Q: The target is a terpene synthase metal-binding domain-containing protein from Lamiales.

Target sequence: MAYDVLKEHNFNIIPNARKLWAELCRLYLIEARWYNSGYFPSLSEYLNIAVTSSTGPLLLFHAFVTTINPLTKKDLGRLEQKPGIIHWPSLILRLIDDLGTSTDELKRGDVPKSIQCYMNDTGCSEEDARDHIQNLVDVTLKKLNKDILMDCSFKDLVGPALNLAKISRCIYLYGDGFGVPHLQTKKDLTSLIVEPIPLQQFRGDV

Starting minibinder: MNLYSTLKSFLDVAKEFVKEAKNNPELKEALIIALKKMMKIFSGFLSEFSEEERKIAKERMKEVEKLYRS

In silico complex, binder last:
């Protein structure tokens, strides 16, 4: 039997992870219902769900349980409450991923995203909506930096949280196809992911 | 943060949920979406993985895919 993270801790994290996975799945279903009904949520209503559906909180949970040593049940309870060290990077991921949506993809969009929700709320142009979402990214980054400076509770988790924010920015820039290191990274990722069938054959974009 | 360890932890737990989701099509669909989003997130930093770590990650993703498809 392969040795893994679950064996290195004195207790099982599966129950806690199950709650987060179940929440993620429930929120995907809500987004699918919005799409099928033609409902456009407000930006606020969208973000209440889409921060979690970004997968950021689940990813950070797994990153944090591999980082914290020793890991306690109190730590797991604190992580489940999605503190600022989880919430802000996840919101950044959501907003930057939405900004990476092209105008053509936005017009063909199957699921409302932050740009579309804001345009529907206000009647503004796409350019104005993109500027607003970019401002939200900047404000959110400031809030993350403030929480890091003022809250000592999660000092060991600052690195992982900043890495998620950094990865989000890389994903956005990577979509432009710029630079040789980015091209080599794309080939490595394509070899790792595209050779498996499921990413191209599934209609899981909802 | 060790991005490989994070990916491994995520995939190990995903395998348990694929087993639980076998008779729940909505949960299976959500698991596929989560895997796709995670791979997009990791795409920006795959150079942080060693060649051996990339090989092992491919194996573990194939294991999850087999469970999902069965």
């Amino acid at each position: 039997m392969a040795y893994d993270v679950l064996k290195e801790h004195n207790f099982n994290i599966i129950p806690n992870a199950r709650k987060l996975w179940a929440e993620l799945c429930r929120l995907y279903l809500i987004e699918a219902r919005w799409y099928n009904s033609g409902y456009f949520p407000s930006l606020s209503e969208y973000l209440n769900i889409a921060v979690t559906s970004s997968t950021g909180p689940l990813l950070l949970f797994h990153a944090f349980v591999t980082t914290i040593n020793p890991l306690t049940k109190k730590d797991l309870g604190r992580l489940e409450q999605k503190p600022g060290i989880i919430h802000w990077p996840s919101l950044i991921l959501r907003l930057i991923d939405d900004l990476g949506t092209s105008t053509d993809e936005l017009k063909r969009g199957d699921v409302p995203k932050s740009i579309q929700c804001y345009m529907n709320d206000t009647g503004c142009s796409e350019e104005d909506a993109r500027d607003h979402i970019q401002n939200l990214v900047d404000v959110t980054l400031k809030k993350l930096n403030k929480d890091i400076l003022m809250d000592c509770s999660f000092k060991d988790l600052v690195g992982p949280a900043l890495n998620l924010a950094k990865i989000s920015r890389c994903i956005y820039l990577y979509g432009d196809g710029f630079g040789v290191p980015h091209l080599q990274t794309k080939k490595d990722l394509t070899s790792l992911i595209v050779e498996p069938i499921p990413l191209q054959q599934f209609r899981g974009d909802v | 943060m060790n991005l490989y360890s994070t990916l491994k932890s995520f995939l190990d737990v995903a395998k348990e949920f694929v087993k639980e989701a076998k008779n729940n099509p909505e949960l299976k669909e959500a698991l596929i979406i989560a895997l796709k989003k995670m791979m997009k997130i990791f795409s920006g930093f795959l150079s942080e993985f060693s060649e051996e770590e990339r090989k092992i990650a491919k194996e573990r993703m194939k294991e999850v895919e087999k469970l999902y498809r069965s």

All structures and binding outcomes here come from computed models of the complex, not from measurements.

What happens in the first round, changing the binder's phenylalanine 17 to leucine and alanine 57 to isoleucine?

A: The pair is predicted to be tolerated. In helix 1, Phe17 rests against target Arg18 and Trp21, and the smaller leucine keeps only Trp21, which may be enough. Position 57, in helix 3, just grazes target Leu192 either way. The starting design remains the current lead.

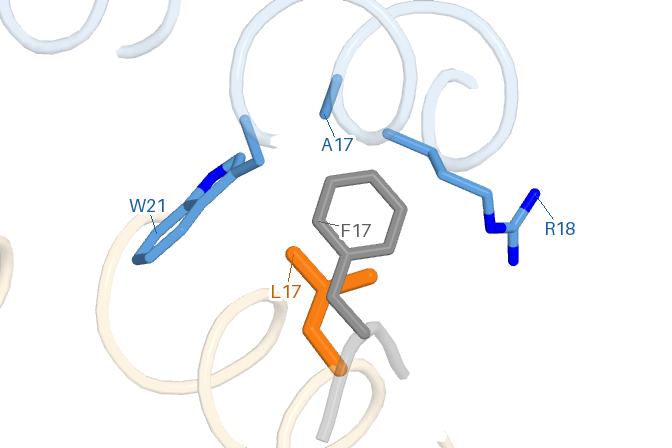
Phenylalanine 17 to leucine near target Ala17, Arg18 and Trp21, with the old side chain gray, the new one orange and target residues blue. Only one of the repeated predictions is pictured each time, with dashes for its possible hydrogen bonds; the text counts only contacts that most of the models share.

Q: What about lysine 37 to arginine and isoleucine 41 to valine, in helix 2?

A: The modelled interaction is about as strong as before, so the lead stands. Arginine keeps target Thr55 but loses lysine's contact with Tyr28 and its hydrogen bond to the Ser53 backbone. It also leaves a positive charge near target Arg94. The shorter valine retains target Leu93 but not Leu59, and the binder shifts. These particular contacts seem dispensable here.

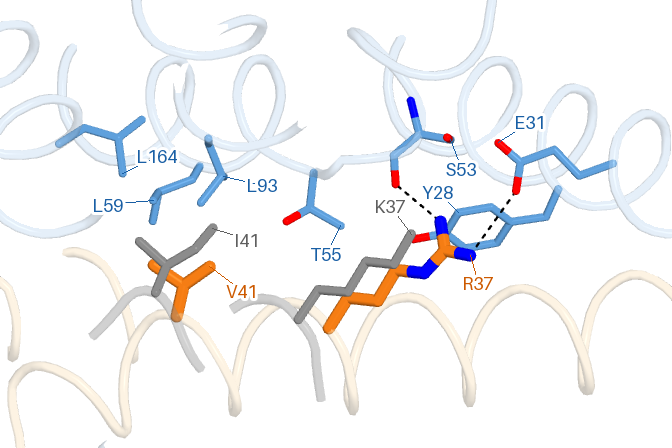
Lysine 37 to arginine and isoleucine 41 to valine, with target Tyr28, Ser53, Thr55, Leu59 and Leu93.

Q: Next come valine 13 to histidine, alanine 34 to isoleucine and alanine 57 to isoleucine.

A: The calculation has no real preference, and none is kept. His13 meets the same target residues as valine: Ala17, Trp21 and His62. The bulkier Ile34 extends from target Leu24 to Cys25 and Tyr28, while Ile57 makes no lasting contact. The binder moves and its Lys40 loses a salt bridge to target Asp97, so gains and losses may cancel.

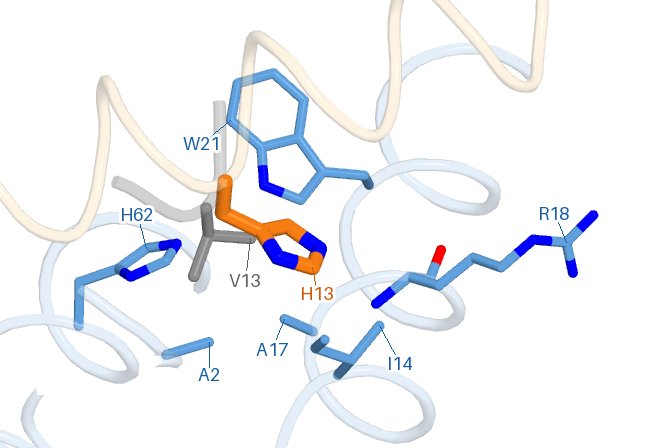
Valine 13 to histidine among target Ala17, Trp21 and His62.

Q: And phenylalanine 10 to methionine with phenylalanine 45 to leucine?

A: Predicted binding is essentially unchanged, as is the lead. Flexible Met10 keeps the ring's contacts with target Trp21, Leu58 and His62 and adds Leu59. In helix 2, Leu45 gives up target Ile167 and only brushes Ile193 as the binder shifts. One substitution could be masking the other.

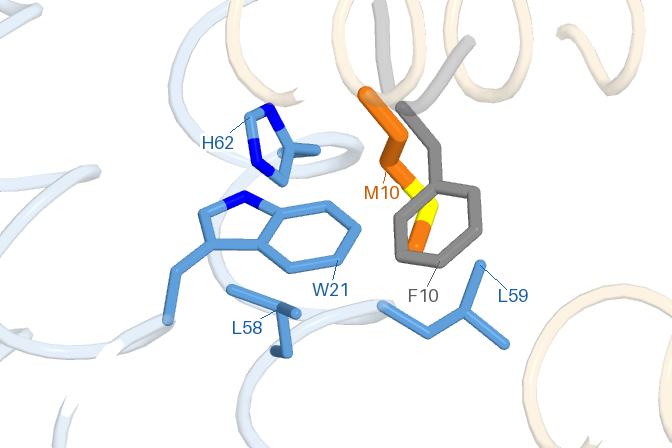
Phenylalanine 10 to methionine beside target Trp21, Leu58, Leu59 and His62.

Q: How do glutamate 26 to alanine and leucine 27 to threonine fare?

A: They are predicted to be tolerated, without displacing the lead. Glu26 and Leu27, early in helix 2, lie against target Leu29 and Cys25 respectively. Their shorter replacements hardly reach those partners, suggesting that this edge contributes little in the starting design.

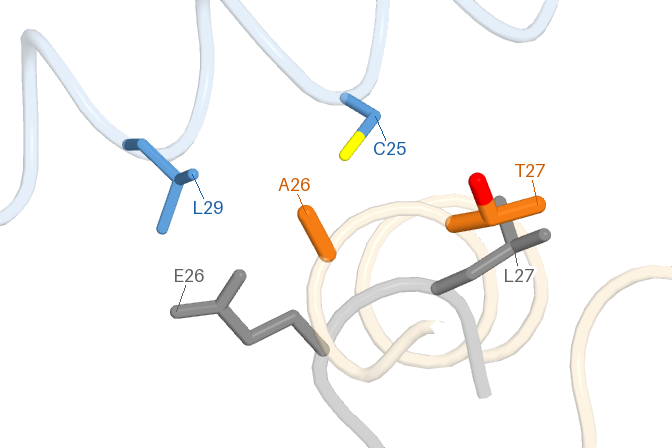
Glutamate 26 to alanine and leucine 27 to threonine, opposite target Cys25 and Leu29.

Q: What of methionine 1 to isoleucine and lysine 8 to histidine?

A: The calculation finds little difference, so neither is adopted. The binder's terminal Met1 nestles against target Ala63 and Pro160, whereas branched isoleucine only skims Ala63 and Thr67. Position 8 stays marginal, near target Tyr3. In the shifted complex, binder Ala34 and Met38 pick up target Tyr28 and Thr55, perhaps compensating.

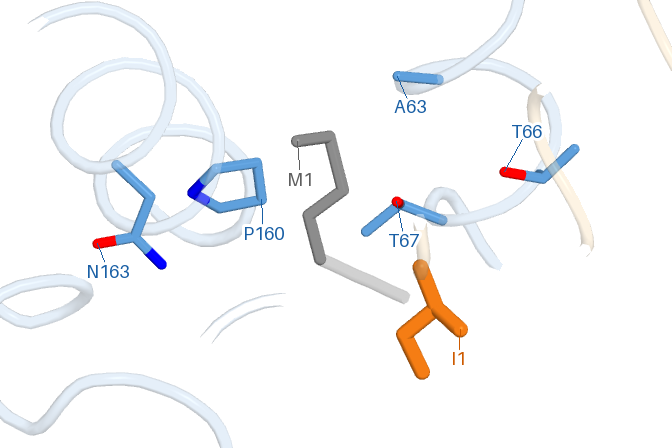
Methionine 1 to isoleucine near target Ala63, Thr67 and Pro160.

Q: Suppose helix 2 takes isoleucine 41 to phenylalanine, serine 47 to methionine and glutamate 48 to phenylalanine.

A: This design is predicted to bind more tightly and becomes the current lead. Phe41 keeps target Leu59 and trades Leu93 for Phe178. Ser47 and Glu48 had no stable partners, but Met47 now lies against target Lys186, and Phe48 against Lys186 and Leu189. The binder repositions, giving up the salt bridge from its Lys40 to target Asp97. Added nonpolar contact plausibly outweighs that loss, though no single substitution can take the credit.

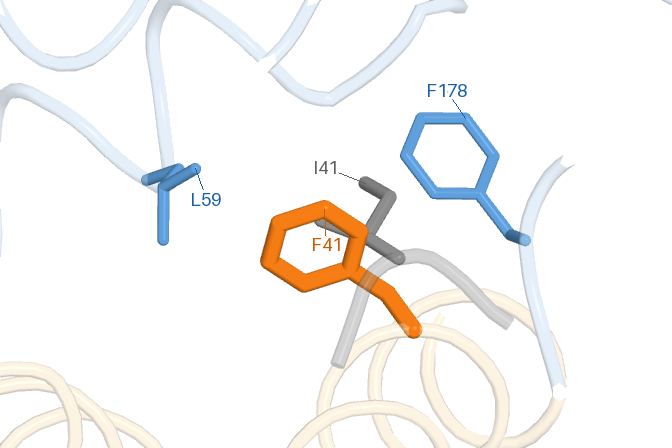
Isoleucine 41 to phenylalanine with target Leu59 and Phe178, the old binder overlaid on the new pose.

Q: What follows from serine 9 to methionine and isoleucine 33 to tyrosine?

A: The pair is disfavored by the calculation and dropped. In the lead, Ser9 hydrogen-bonds to target His62 and Ile33 leans on target Tyr28. Methionine cannot replace that hydroxyl, and both new residues are larger, so crowding is possible. The variant cannot be placed reliably enough to tell.

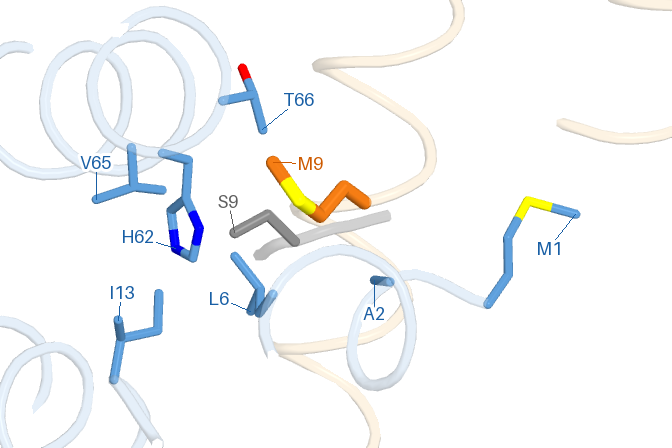
Serine 9 to methionine near target His62, Val65 and Thr66.

Q: How about methionine 1 to lysine with phenylalanine 45 to glycine?

A: The modelled interaction gets much weaker, and the lead stays. Met1 had contacted target Ala63, Pro160 and Leu164, and Phe45 had covered target Ile167, Ile171 and Leu189. No dependable arrangement emerges for the variant. Lysine brings charge to one nonpolar patch, while glycine leaves the other bare and may loosen helix 2. Either could be responsible.

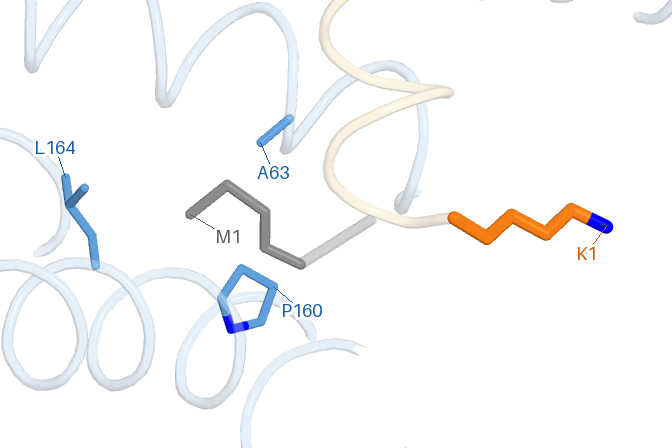
Methionine 1 to lysine, overlaid on the earlier pose, with target Ala63, Pro160 and Leu164.

Q: And aspartate 12 to alanine with lysine 55 to arginine?

A: These are predicted to be advantageous, and both enter the current lead. Asp12 touched target Tyr3, whereas Ala12 touches Val5. Nearby, binder Lys8 gains a salt bridge to target Glu8, and binder Ser9 a hydrogen bond to target His9. Removing a negative charge may help helix 1 settle beside this acidic stretch, since Asp12 sat near target Asp4 in the starting design. Position 55 has no steady partner before or after, but an indirect contribution remains possible.

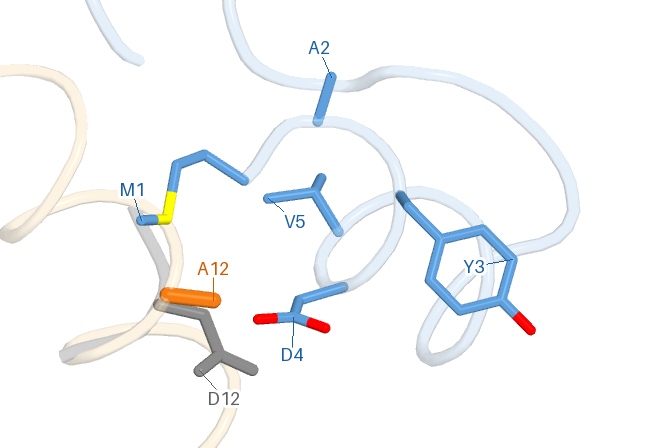
Aspartate 12 to alanine beside target Tyr3, Asp4 and Val5.

Q: What do leucine 3 to methionine, phenylalanine 10 to leucine and phenylalanine 17 to isoleucine do?

A: The variant is predicted to bind more weakly and is set aside. Met3 loses leucine's faint contact with target Ile193. Leu10 still meets target Trp21 and His62, and Ile17 keeps target Arg18 and Trp21 but not Ala17. The binder shifts, breaking its Lys8 salt bridge. Each ring was replaceable in an earlier round, so the cost may lie in these particular shapes or their combination.

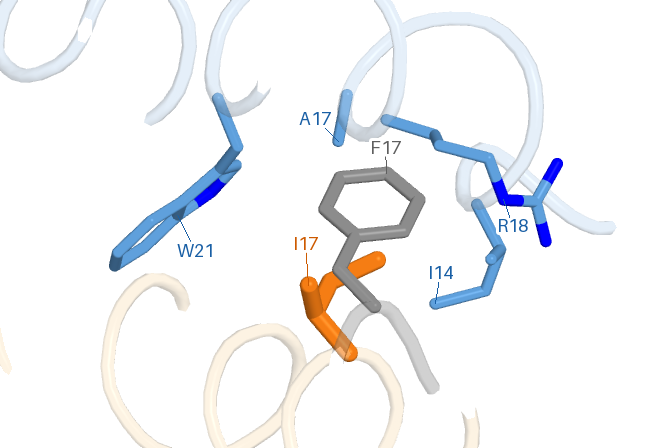
Phenylalanine 17 to isoleucine with target Ile14, Ala17, Arg18 and Trp21.

Q: Then asparagine 2 to aspartate and alanine 14 to glycine?

A: The calculation strongly disfavors them, leaving the lead in place. Asn2 has no regular target partner, while Ala14 sets its methyl group against target Trp21. Glycine removes that group and tends to destabilize helices, making it the likelier culprit. However, the variant's position is uncertain, and the new charge could also matter.

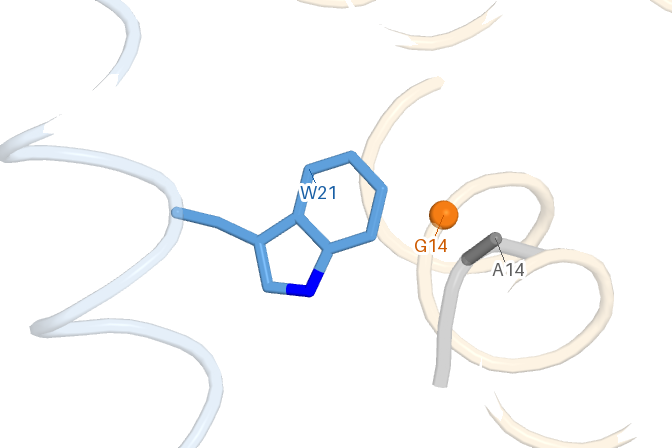
Alanine 14 to glycine beside target Trp21.

Q: What about serine 5 to lysine, threonine 6 to alanine and methionine 38 to valine?

A: The modelled interaction gets weaker, so none is retained. Lys5 touches target Thr66 just as serine did. Ala6 keeps target Ala63 but loses His62, and Val38, in helix 2, keeps target Thr55 but loses Leu59. The two shortened side chains may leave gaps, and binder Lys37 also ends up near the like charge of target Arg94.

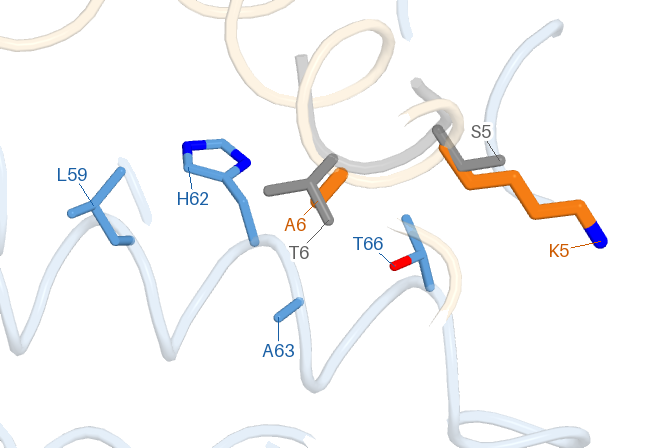
Threonine 6 to alanine and serine 5 to lysine, with target Leu59, His62, Ala63 and Thr66.

Q: How does the calculation treat glutamate 16 to arginine and methionine 47 to arginine?

A: They are predicted to be damaging, and the lead holds. Glu16 contacted target Met1 and Ile14; arginine keeps Ile14 but brings a positive charge close to target Arg18. Arg47 loses methionine's contact with target Lys186, another positive residue. Repulsion at both sites is a reasonable reading, and the displaced binder also loses its Lys8 salt bridge.

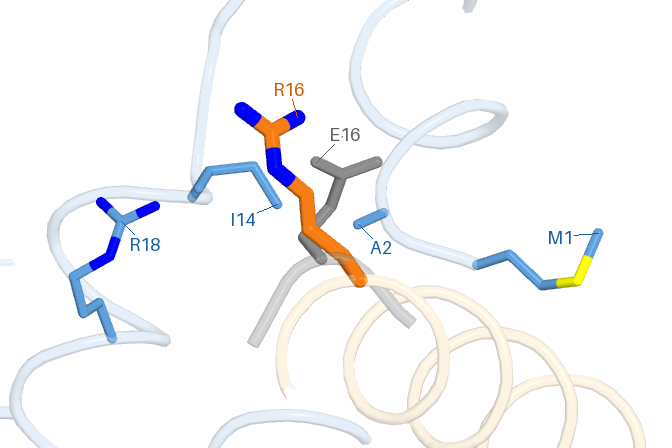
Glutamate 16 to arginine near target Met1, Ile14 and Arg18.

Q: And methionine 1 to lysine, now with lysine 37 to leucine?

A: Predicted binding is far weaker, and the pair is discarded. In the lead, Met1 sits against target Ala63 and Pro160, and Lys37 against target Tyr28. The new contacts cannot be read with confidence. Lys1 has now appeared in two large losses, hinting that charge suits this nonpolar spot poorly, although it never appears alone.

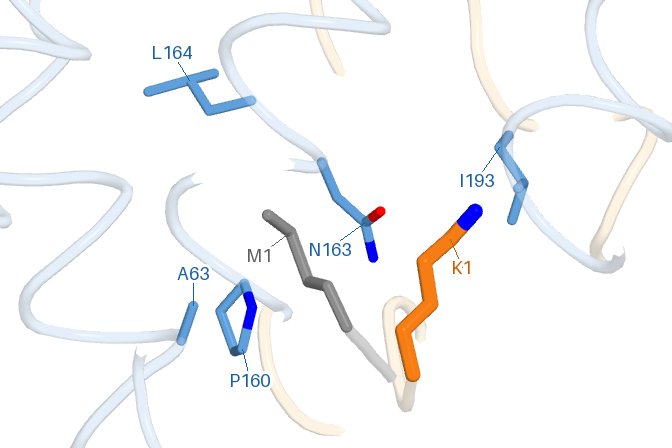
Methionine 1 to lysine, overlaid on the earlier pose, with target Ala63, Pro160 and Leu164.

Q: What happens with methionine 1 to serine, leucine 3 to glutamate and lysine 37 to glutamate?

A: The set is predicted to be very damaging and is not carried forward. Ser1 lets go of target Ala63 and Pro160, Glu3 loses the light touch on target Ile193, and Glu37 only grazes target Tyr28 and Thr55. The binder shifts, and its Ala30 and Leu31 leave target Leu29 and Cys25. Making the terminus polar may remove an anchor, but Glu37 could share the blame.

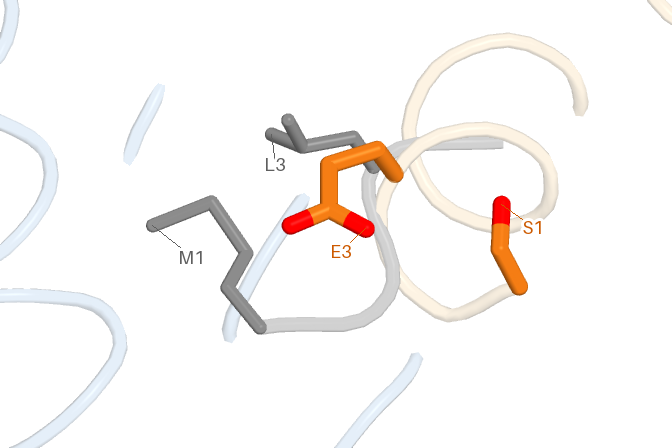
Methionine 1 to serine and leucine 3 to glutamate, the old binder overlaid on the new pose.

Q: What about phenylalanine 10 to methionine with valine 13 to threonine?

A: The modelled interaction gets much stronger, making this the current lead. Threonine is about valine's size but carries a hydroxyl. It keeps target Ile13 and Ala17, loses Ile14, and hydrogen-bonds to Trp21 and His62, while binder Ser9 gives up its own bond to His62. Met10 retains target His62 and exchanges Trp21 for Leu58 and Leu59.

Satisfying two ring nitrogens within a nonpolar patch could explain the gain. Still, Met10's earlier neutral result came with a different partner substitution and lead, so Thr13 cannot be credited alone.

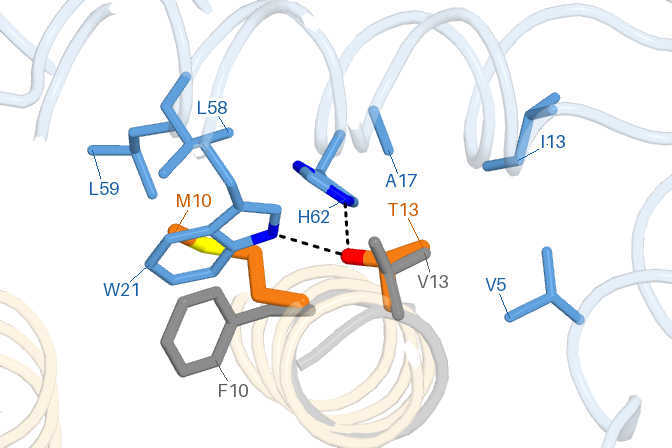
Valine 13 to threonine and phenylalanine 10 to methionine, with target Ala17, Trp21, Leu58, Leu59 and His62.

Q: On this lead, what do asparagine 2 to aspartate and alanine 14 to glycine do?

A: The variant is predicted to bind much more weakly, so neither is kept. Position 2 has no steady partner either way, and Gly14 scarcely reaches target Trp21. The binder shifts, losing contacts with target Leu164 and Thr66 and the salt bridge to Glu8. This again points toward the missing methyl group or a looser helix, without clearing Asp2.

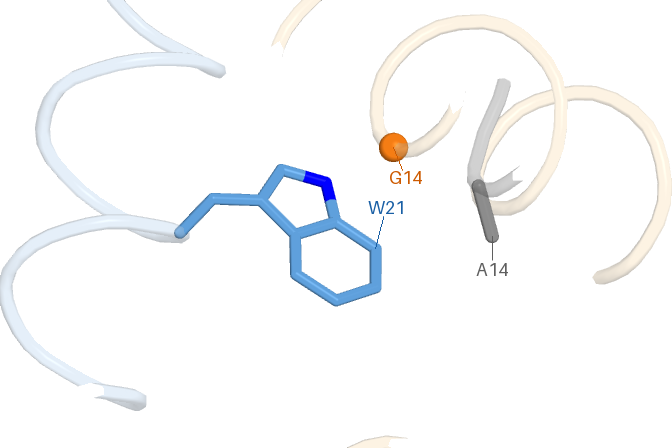
Alanine 14 to glycine beside target Trp21, the old binder overlaid on the new pose.

Q: Which design comes out best overall?

A: It is the one carrying Met10, Ala12, Thr13, Phe41, Met47, Phe48 and Arg55. The calculation strongly favors it over the start, and its interface is modelled with confidence.

Final sequence: MNLYSTLKSMLATAKEFVKEAKNNPELKEALIIALKKMMKFFSGFLMFFSEEERRIAKERMKEVEKLYRS

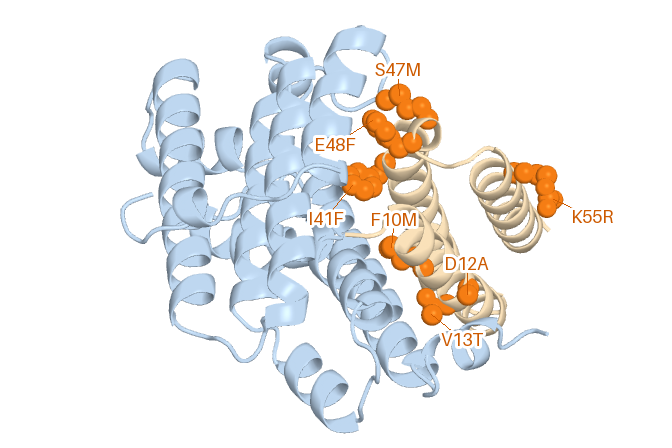
The final complex, with the target pale blue, the binder pale orange and side chains that differ from the start as orange spheres.

Q: What does this target want from a binder?

A: The predictions favor close nonpolar contact around target Trp21, supplied by binder Ala14, Phe17, Leu31, Leu35 and Met38. Beside it, they favor a small hydrogen-bonding residue, Thr13, engaging target Trp21 and His62, together with flexible Met10 reaching target Leu58 and Leu59.

Along helix 2 they favor large hydrophobic side chains. Binder Phe41 and Phe45 cover target Ile167 and Ile171, Met47 meets target Lys186, and Phe48 meets target Leu189, Thr190 and Ile193. Position 1 appears to suit a nonpolar residue near target Ala63 and Pro160, and position 12 a small neutral one. Binder Lys8 and Glu20 add salt bridges to target Glu8 and Arg18.

The calculation disfavors designs with glycine at 14 or 45, a polar or charged residue at 1, arginines at 16 and 47, shortened side chains at 6 and 38, or leucine or glutamate at 37. Because substitutions came in groups, each of these preferences is an inference from combined changes.